# Fitting an antibody Fv to a methionine-rich site on ClpS

This site posed a mixed chemical problem: a binder had to cover a greasy helical surface rich in methionine and valine, while also accommodating the carboxylates and polar backbone of the loops beside it. The target was the ATP-dependent Clp protease adapter protein ClpS from Cyanophyceae. All structures and binding outcomes here were predicted in silico from a modelled interface, and none was measured.

Target sequence: MAVDTIKSRSTSTVRKPAPRYRVLLHNDDFNSMEYVVESLMKVVPSLSMPQAVNVMMQAHVSEVGVVIVCAQEHAEFYCEGLKGKGLTSSIEPEE

Starting Fv: VH: QVQLVQSGAEVKKPGASVKVSCKAFGYNPLFNFMHWVRQAPGQGLEWVGWIFFFNGDTRYAQKFQGRVTMTRDTSISTAYMELSRLRSDDTAVYYCARIPSPFQGDKRDYWGQGTMVTVSS VL: DIQMTQSPSSVSASVGDRVTIACQASQSVKDRLNWYQQRPGKAPQLLIYKATSLASGVPSRFSGSGSGTDFTLTINSLQPEDFATYYCQQVKSLPYTFGGGTKLEIK

The two are predicted to dock like this:
Amino acid sequence: MAVDTIKSRSTSTVRKPAPRYRVLLHNDDFNSMEYVVESLMKVVPSLSMPQAVNVMMQAHVSEVGVVIVCAQEHAEFYCEGLKGKGLTSSIEPEE
Amino acid sequence: QVQLVQSGAEVKKPGASVKVSCKAFGYNPLFNFMHWVRQAPGQGLEWVGWIFFFNGDTRYAQKFQGRVTMTRDTSISTAYMELSRLRSDDTAVYYCARIPSPFQGDKRDYWGQGTMVTVSS
Amino acid sequence: DIQMTQSPSSVSASVGDRVTIACQASQSVKDRLNWYQQRPGKAPQLLIYKATSLASGVPSRFSGSGSGTDFTLTINSLQPEDFATYYCQQVKSLPYTFGGGTKLEIK
Repeated sequence: MAVDTIKSRSTSTVRKPAPRYRVLLHNDDFNSMEYVVESLMKVVPSLSMPQAVNVMMQAHVSEVGVVIVCAQEHAEFYCEGLKGKGLTSSIEPEE
Repeated sequence: QVQLVQSGAEVKKPGASVKVSCKAFGYNPLFNFMHWVRQAPGQGLEWVGWIFFFNGDTRYAQKFQGRVTMTRDTSISTAYMELSRLRSDDTAVYYCARIPSPFQGDKRDYWGQGTMVTVSS
Repeated sequence: DIQMTQSPSSVSASVGDRVTIACQASQSVKDRLNWYQQRPGKAPQLLIYKATSLASGVPSRFSGSGSGTDFTLTINSLQPEDFATYYCQQVKSLPYTFGGGTKLEIK
């Protein structure tokens, strides 16, 4: 009979979080504030109207606003969606 | 037809306060700034500040900081400017205005008719 | 604060003349520069936005030029209704300061 103490094998796999990206909205002289807010909410449905207004205001006052921070694939999707609405958008690594 | 209608002229003594109103007609002011600009008799234009209707955010020129308060009531599309501790050099016409800005398709400005505030002893 | 300096403070001219008015910013305002006309007893009215773009309904005899720190308003072939005071305003950085104005008078 094996006197086995089942040795708890600790394999610590430290997962690096997937890199996060900022989706940016840039100021523009063509789109109305109302259209910008509507477009933000349509492309990024998790944004509330107050959040979309704050993003638009940040872009208005400071030339750029942060729409959302998310995984790269989602950031690219949102960025292309915003560009598809005629807005000026880009992404950048959070770090 | 866009129109900004201001409250009537005011005569005040030094040390008092004045509150000027500006009611917007013909557009939705919610996603717009309302600017306030004053002009002393025979003098140039001076930017006082702005308020954003949606959230009530304000920015003031430094010389008015601590004496000016801008507010709005979105339910009646009305902006207000209150100036306290009035001095004789606050005597001016006070205008409200919508001025073209980024995120604006409309290339036209709109101004209220002006409100004369006279500060005299 | 960005200082806006207009010159001249006044100018006399005749109907049909060409007039230029200068505006200089103490630091770059890029193209964020408006020009206004104010007739006596009236509110100001926008003529030019973004340094060079005509506002809605403004006659083509008005034009704006410049960028950065040096700007010019030009009025070609003055009309009687053009005798007024003209102001520049920068809208790049808060506070949105005006120039001191230029009074255009009939000669």

HC and LC mark the binder's heavy and light chains, each numbered sequentially rather than by an antibody scheme. Residues without a chain label belong to ClpS. Each candidate was compared with the parent, meaning the best design up to that point.

## The heavy-chain aromatics and their surroundings

The first candidate combined HC F31L in CDR-H1 with HC F54E in CDR-H2, and was expected to bind about as well as the starting Fv. HC Phe31 had rested against Glu34, and the leucine touched both Met33 and Glu34. HC Phe54 had covered Met49 and Val53, whereas the glutamate only grazed Val53. Some CDR-H3 contacts shifted too. The individual effects could not be separated, and neither mutation was kept.

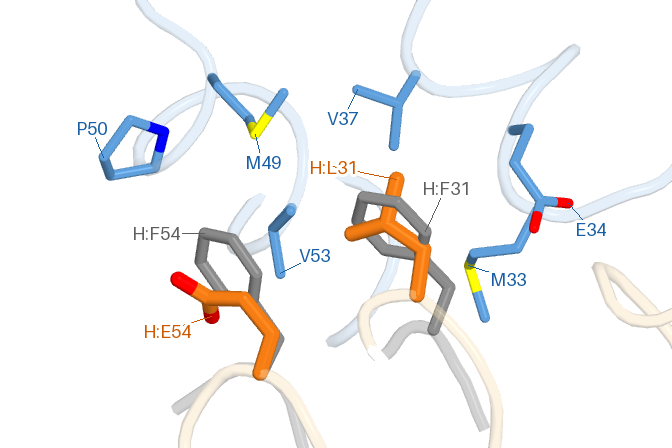
HC F31L and HC F54E, with old side chains in gray, new ones in orange, and target residues including Met33, Glu34, Met49 and Val53 in blue. Each close-up shows one of several predicted models, with close polar atoms joined by dashes; the text follows the consensus of the predictions, so the two can differ.

HC F103L, in CDR-H3, was expected to give a weaker binder. The phenylalanine had sat among Asn27, Asp28, Met33, Val36, Met56, Ala59 and His60, with its backbone hydrogen-bonded to those of Asp28 and Met33. The leucine variant could not be placed reliably, so its contacts were unknown. A smaller side chain may have filled this pocket less well in the parent's loop arrangement.

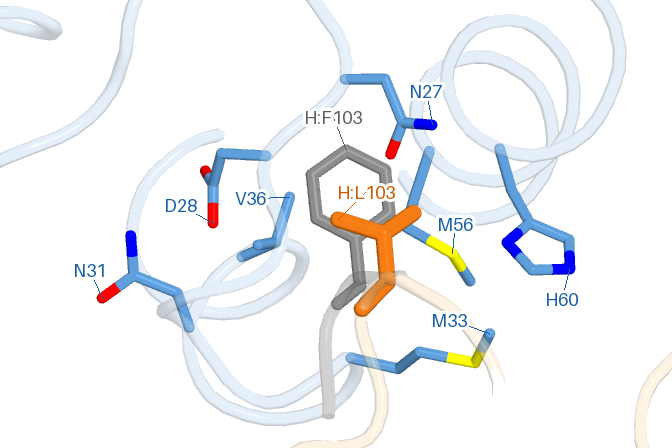
HC F103L among target residues including Asn27, Met33, Val36, Met56 and His60.

With HC F52N in CDR-H2, a much weaker binder was predicted. HC Phe52 had lain against Met33, Met56 and Met57, whose flexible, polarizable side chains make good partners for an aromatic face. No trustworthy pose emerged for the variant, but a small polar amide was presumably a poor substitute in such greasy surroundings.

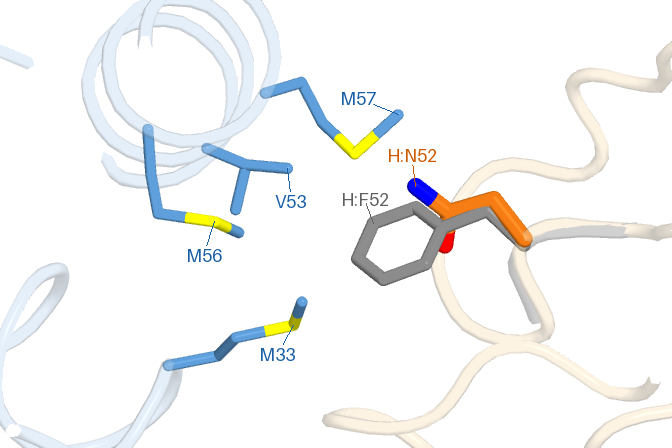
HC F52N laid onto the parent's pose, beside Met33, Val53, Met56 and Met57.

Another candidate carried HC F103V and was expected to be a weaker binder than the parent. Its placement was too uncertain to show what became of the phenylalanine's contacts. Valine, being short and branched near the backbone, probably could not reach as far toward Val36, Met56 and Ala59.

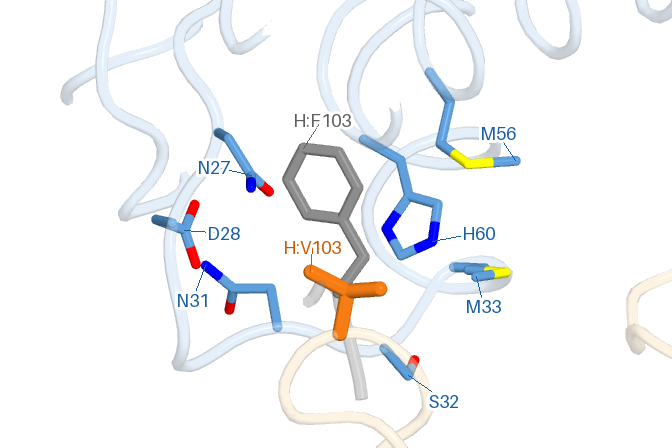
HC F103V with nearby target residues including Asn27, Asp28, Met33, Met56 and His60.

HC F54S left predicted binding essentially unchanged and was not kept. Serine gave up the ring's packing against Met49 and Val53, retaining only a faint touch on Val53, while HC Phe31 picked up Val37. Together with the glutamate candidate, this suggested that the ring at HC position 54 contributed little.

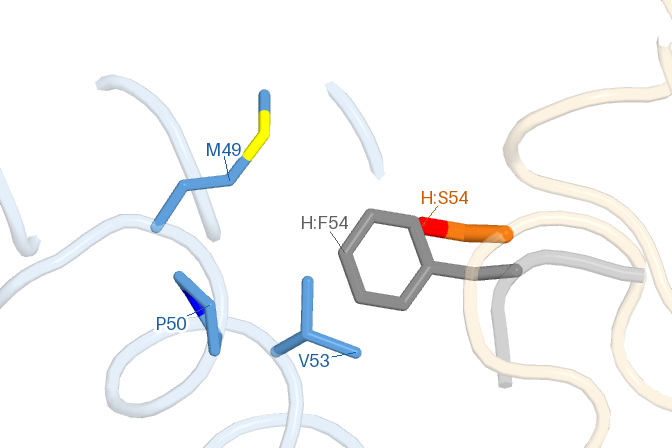
HC F54S next to Met49, Pro50 and Val53.

A weaker binder was expected from HC F52W. Tryptophan preserved the aromatic character that had faced Met33, Met56 and Met57, yet the variant had no dependable pose. One plausible reading was that the methionine cluster had room for a phenyl ring but not for the bulkier indole.

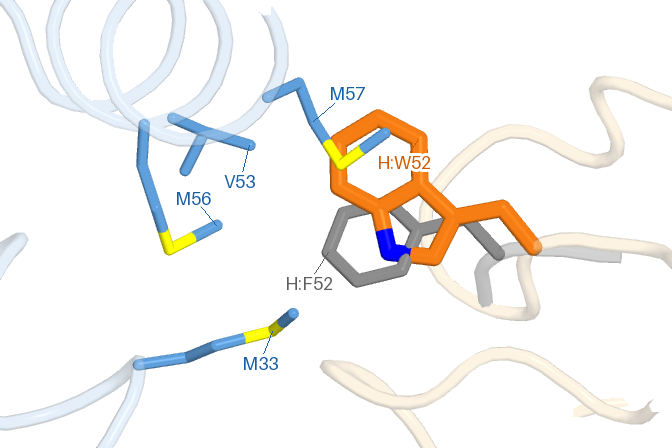
HC F52W beside Met33, Val53, Met56 and Met57.

The CDR-H3 mutation HC G105M was predicted to be roughly neutral. Glycine had made no steady contact, and methionine leaned on Asp29. Elsewhere, HC Asp57 met Met57, LC Lys92 formed a salt bridge with Glu63 and LC Tyr96 hydrogen-bonded to His60, but LC Lys50 lost its salt bridge to Asp29. Gains and losses may have cancelled, and the starting Fv remained the parent.

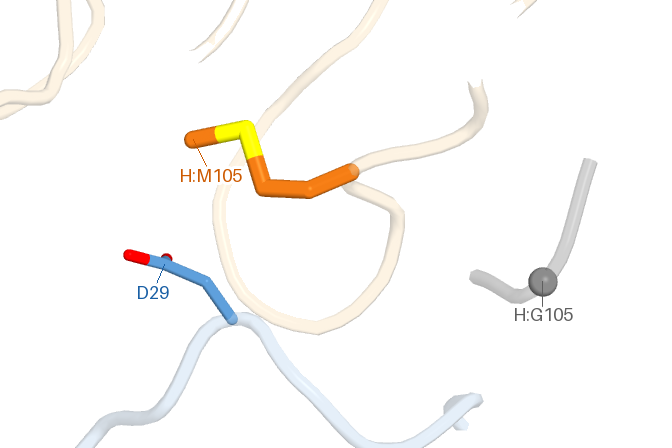
HC G105M near Asp29, with the parent laid onto the candidate's pose.

HC F31W was expected to make a much stronger binder, and this candidate became the parent. Where phenylalanine had contacted only Glu34, tryptophan spread across Met33, Glu34, Val37 and Val53. The larger ring system apparently bridged neighbouring helices and buried hydrophobic surface that the phenyl ring had left uncovered.

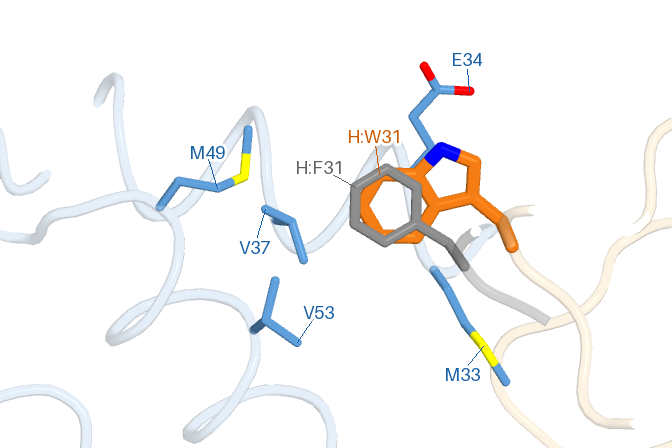
HC F31W with Met33, Glu34, Val37, Met49 and Val53.

## The acidic loops and the surface around His60

LC R32M, in CDR-L1, gave a candidate expected to be a far weaker binder. In the parent, the arginine formed a salt bridge with Asp29, whereas methionine merely brushed Glu63. An unfavourable approach between LC Asp31 and Asp29 also disappeared, but this was evidently not enough to compensate. The likely cost was removing a positive partner from an acidic patch.

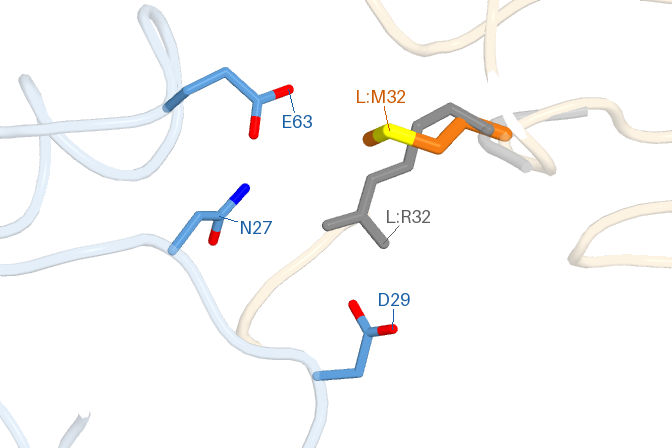
LC R32M near Asn27, Asp29 and Glu63.

For HC W50Y in CDR-H2, the prediction was a weaker binder. Tryptophan had pressed against Met57, while tyrosine only skimmed Met57 and Val61. The broad indole seemed necessary to close the gap to that methionine.

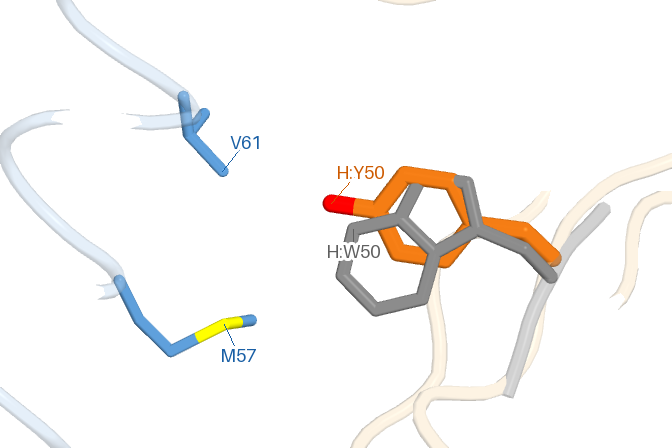
HC W50Y beside Met57 and Val61.

The candidate with HC S101F in CDR-H3 was expected to bind more weakly. Serine had been in marginal contact with Met33 and His60. Despite its size, phenylalanine managed only a marginal contact with His60, and LC Leu94 came away from Val61. The added bulk may have disturbed the neighbouring fit without burying anything useful.

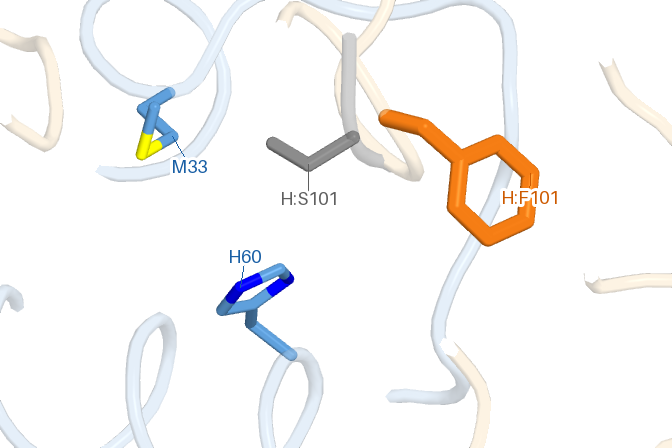
HC S101F next to Met33 and His60.

LC K50H, in CDR-L2, made no appreciable difference to expected binding and was not carried forward. Lysine had both lain against Asp29 and formed a salt bridge with it. Histidine kept the packing and offered a hydrogen bond instead, while HC Gln104 gained contact with Met33. A polar partner for the carboxylate appeared sufficient at this position.

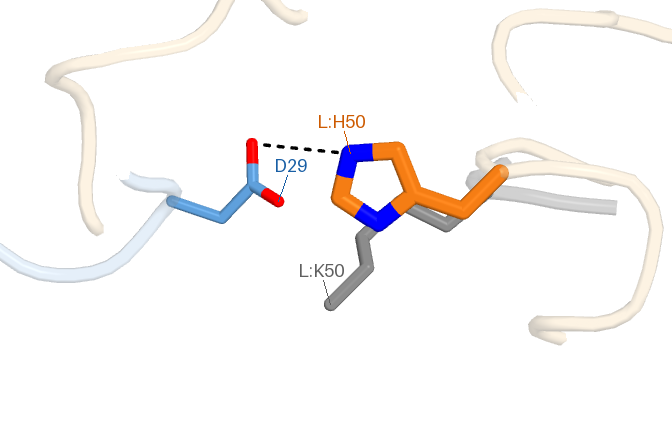
LC K50H beside Asp29.

## The helical face opposite CDR-H1, CDR-H2 and CDR-L3

HC F33L, in CDR-H1, was expected to yield a stronger binder and joined HC F31W in the parent. Phenylalanine had contacted Met33, Met57 and His60, and leucine kept Met33 and His60 while letting go of Met57. The contacts alone did not explain the gain, though a smaller hydrophobic side chain may have fitted more comfortably.

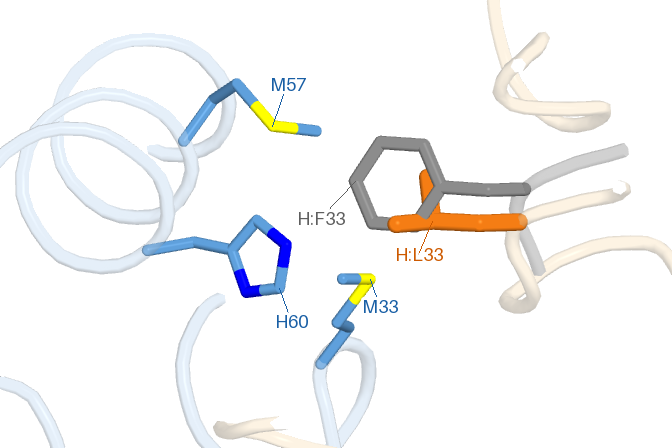
HC F33L with Met33, Met57 and His60.

Next came HC W31V, predicted to be a much weaker binder. Valine still touched Met33 and Glu34 but fell short of Val37 and Val53. In addition, HC Phe52 traded Met33 for Val53, LC Lys50 lost its salt bridge with Asp29, and LC Leu94 left Val61. This supported the idea that tryptophan's reach mattered, since hydrophobicity alone did not replace it.

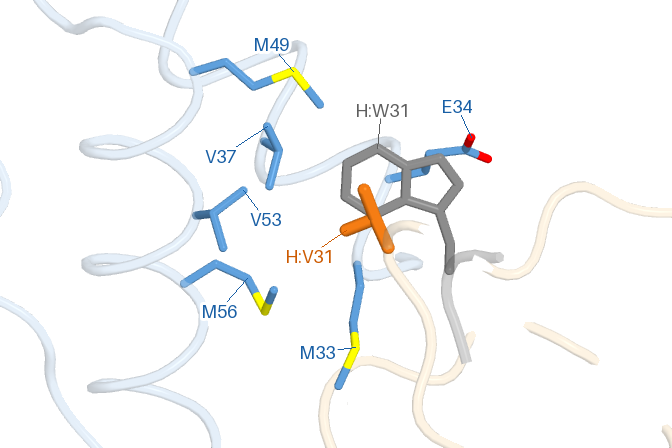
HC W31V facing target residues including Met33, Glu34, Val37 and Val53.

With LC Y96A in CDR-L3, expected binding stayed level with the parent, which was retained. The tyrosine had only grazed His60, and alanine made no steady contact at all. Removing the ring probably cost little because it had been so loosely engaged.

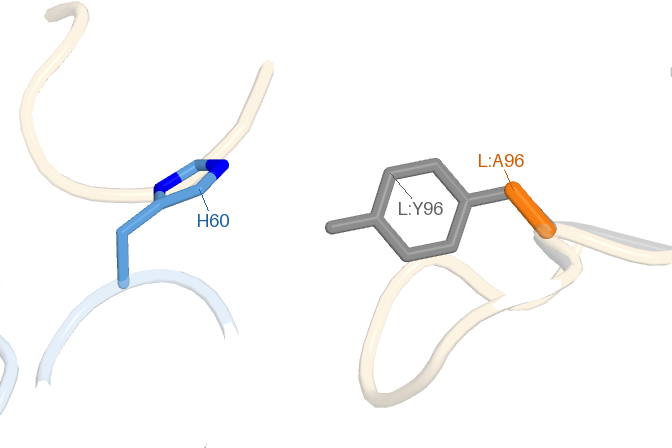
LC Y96A near His60.

Pairing HC F52Y with LC L94N in CDR-L3 produced a candidate expected to be a far weaker binder. Tyrosine kept the phenylalanine's contacts with Met33, Met56 and Met57, but asparagine scarcely reached Val61, which the leucine had covered. HC Trp31 also lost Val53. A hydroxyl among methionines, the loss of a hydrophobic partner for Val61, or both could have been responsible, as neither mutation was tried alone.

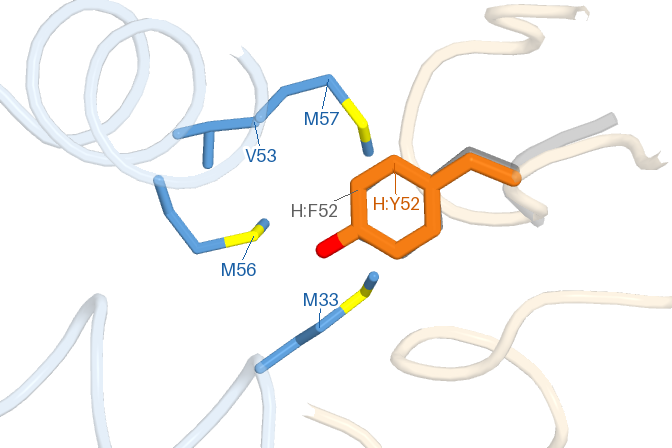
HC F52Y beside Met33, Val53, Met56 and Met57.

## CDR-H3 between the target loop and His60

HC P102K and HC F103N together were expected to bind about as well as the parent. Proline had contacted Asn27 and His60, with a backbone hydrogen bond to His60, and lysine instead hydrogen-bonded to the backbone of Asp28. Asparagine gave up the phenylalanine's pocket and its backbone bonds to Asp28 and Met33, forming a backbone-to-backbone bond with Asp29.

Given the earlier leucine and valine results, the contacts did not readily explain this tolerance. The paired mutations may have allowed a different, more polar loop arrangement, although the parent had also changed since those comparisons. Neither was kept.

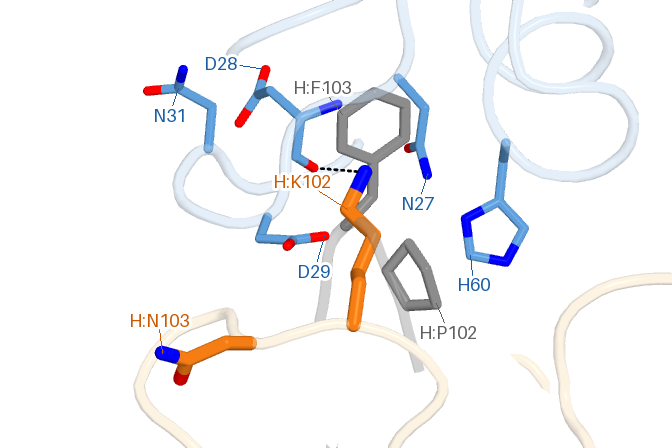
HC P102K and HC F103N near Asn27, Asp28, Asp29, Asn31 and His60, with the parent laid onto the candidate's pose.

The combination of HC P100V and HC S101T was expected to be a stronger binder, and both mutations were carried forward. Neither proline nor valine at HC position 100 made steady contact, and threonine brushed His60 just as serine had. The contacts therefore offered no explanation. These beta-branched residues might have favoured a suitable loop shape, but neither could be credited separately.

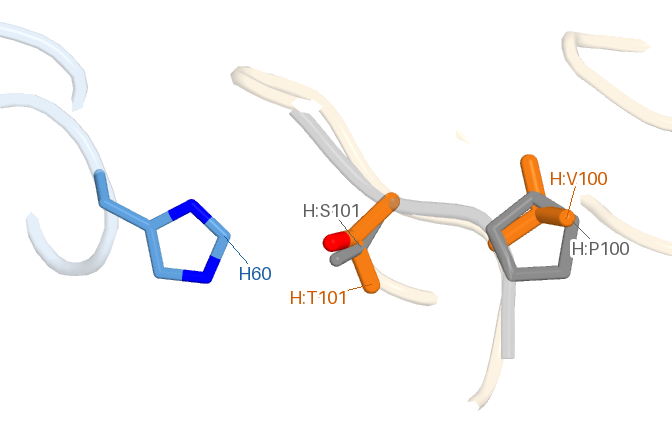
HC P100V and HC S101T near His60.

## The interface as a whole

The best design overall carried HC F31W, HC F33L, HC P100V and HC S101T. It was expected to be a much stronger binder than the starting Fv, and its interface was modelled with confidence.

Final Fv: VH: QVQLVQSGAEVKKPGASVKVSCKAFGYNPLWNLMHWVRQAPGQGLEWVGWIFFFNGDTRYAQKFQGRVTMTRDTSISTAYMELSRLRSDDTAVYYCARIVTPFQGDKRDYWGQGTMVTVSS VL: DIQMTQSPSSVSASVGDRVTIACQASQSVKDRLNWYQQRPGKAPQLLIYKATSLASGVPSRFSGSGSGTDFTLTINSLQPEDFATYYCQQVKSLPYTFGGGTKLEIK

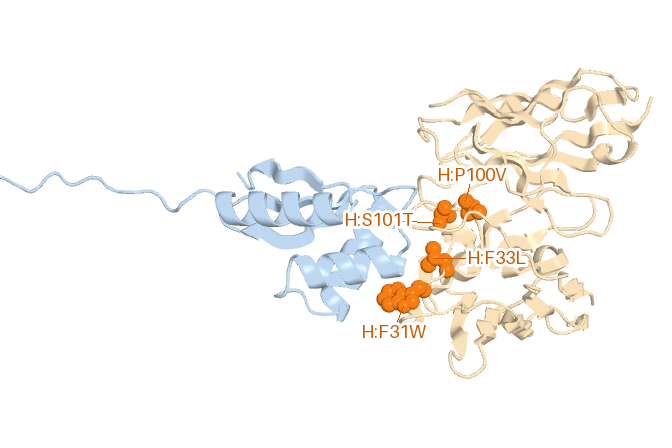
The final complex, with ClpS in pale blue, the Fv in pale orange and the side chains that differ from the start as orange spheres.

On the helical face, the predictions favoured hydrophobic side chains sized to each position. HC position 31 did best with tryptophan, which spanned Met33, Val37 and Val53 and, in the final model, hydrogen-bonded to Glu34. Leucine was preferred at HC position 33, tryptophan at HC position 50 against Met57, and phenylalanine at HC position 52 in the methionine cluster. LC Leu94 covered Val61, although its contribution was never isolated.

In CDR-H3, the predictions favoured HC Val100 and HC Thr101 as a pair, with HC Phe103 filling its pocket and the loop's backbone bonded to the target's. The HC Lys102 and HC Asn103 pair was a comparable alternative. At the acidic patch, they favoured a positive LC Arg32 facing Asp29 and Glu63, while LC position 50 accepted lysine or histidine. HC position 54 and LC position 96 tolerated losing their rings.

The changes to avoid, by these predictions, were shrinking HC Trp31 or HC Trp50, putting a small polar or larger aromatic residue at HC position 52, swapping HC Phe103 alone for a smaller aliphatic residue, adding a bulky ring at HC position 101, and removing the charge of LC Arg32.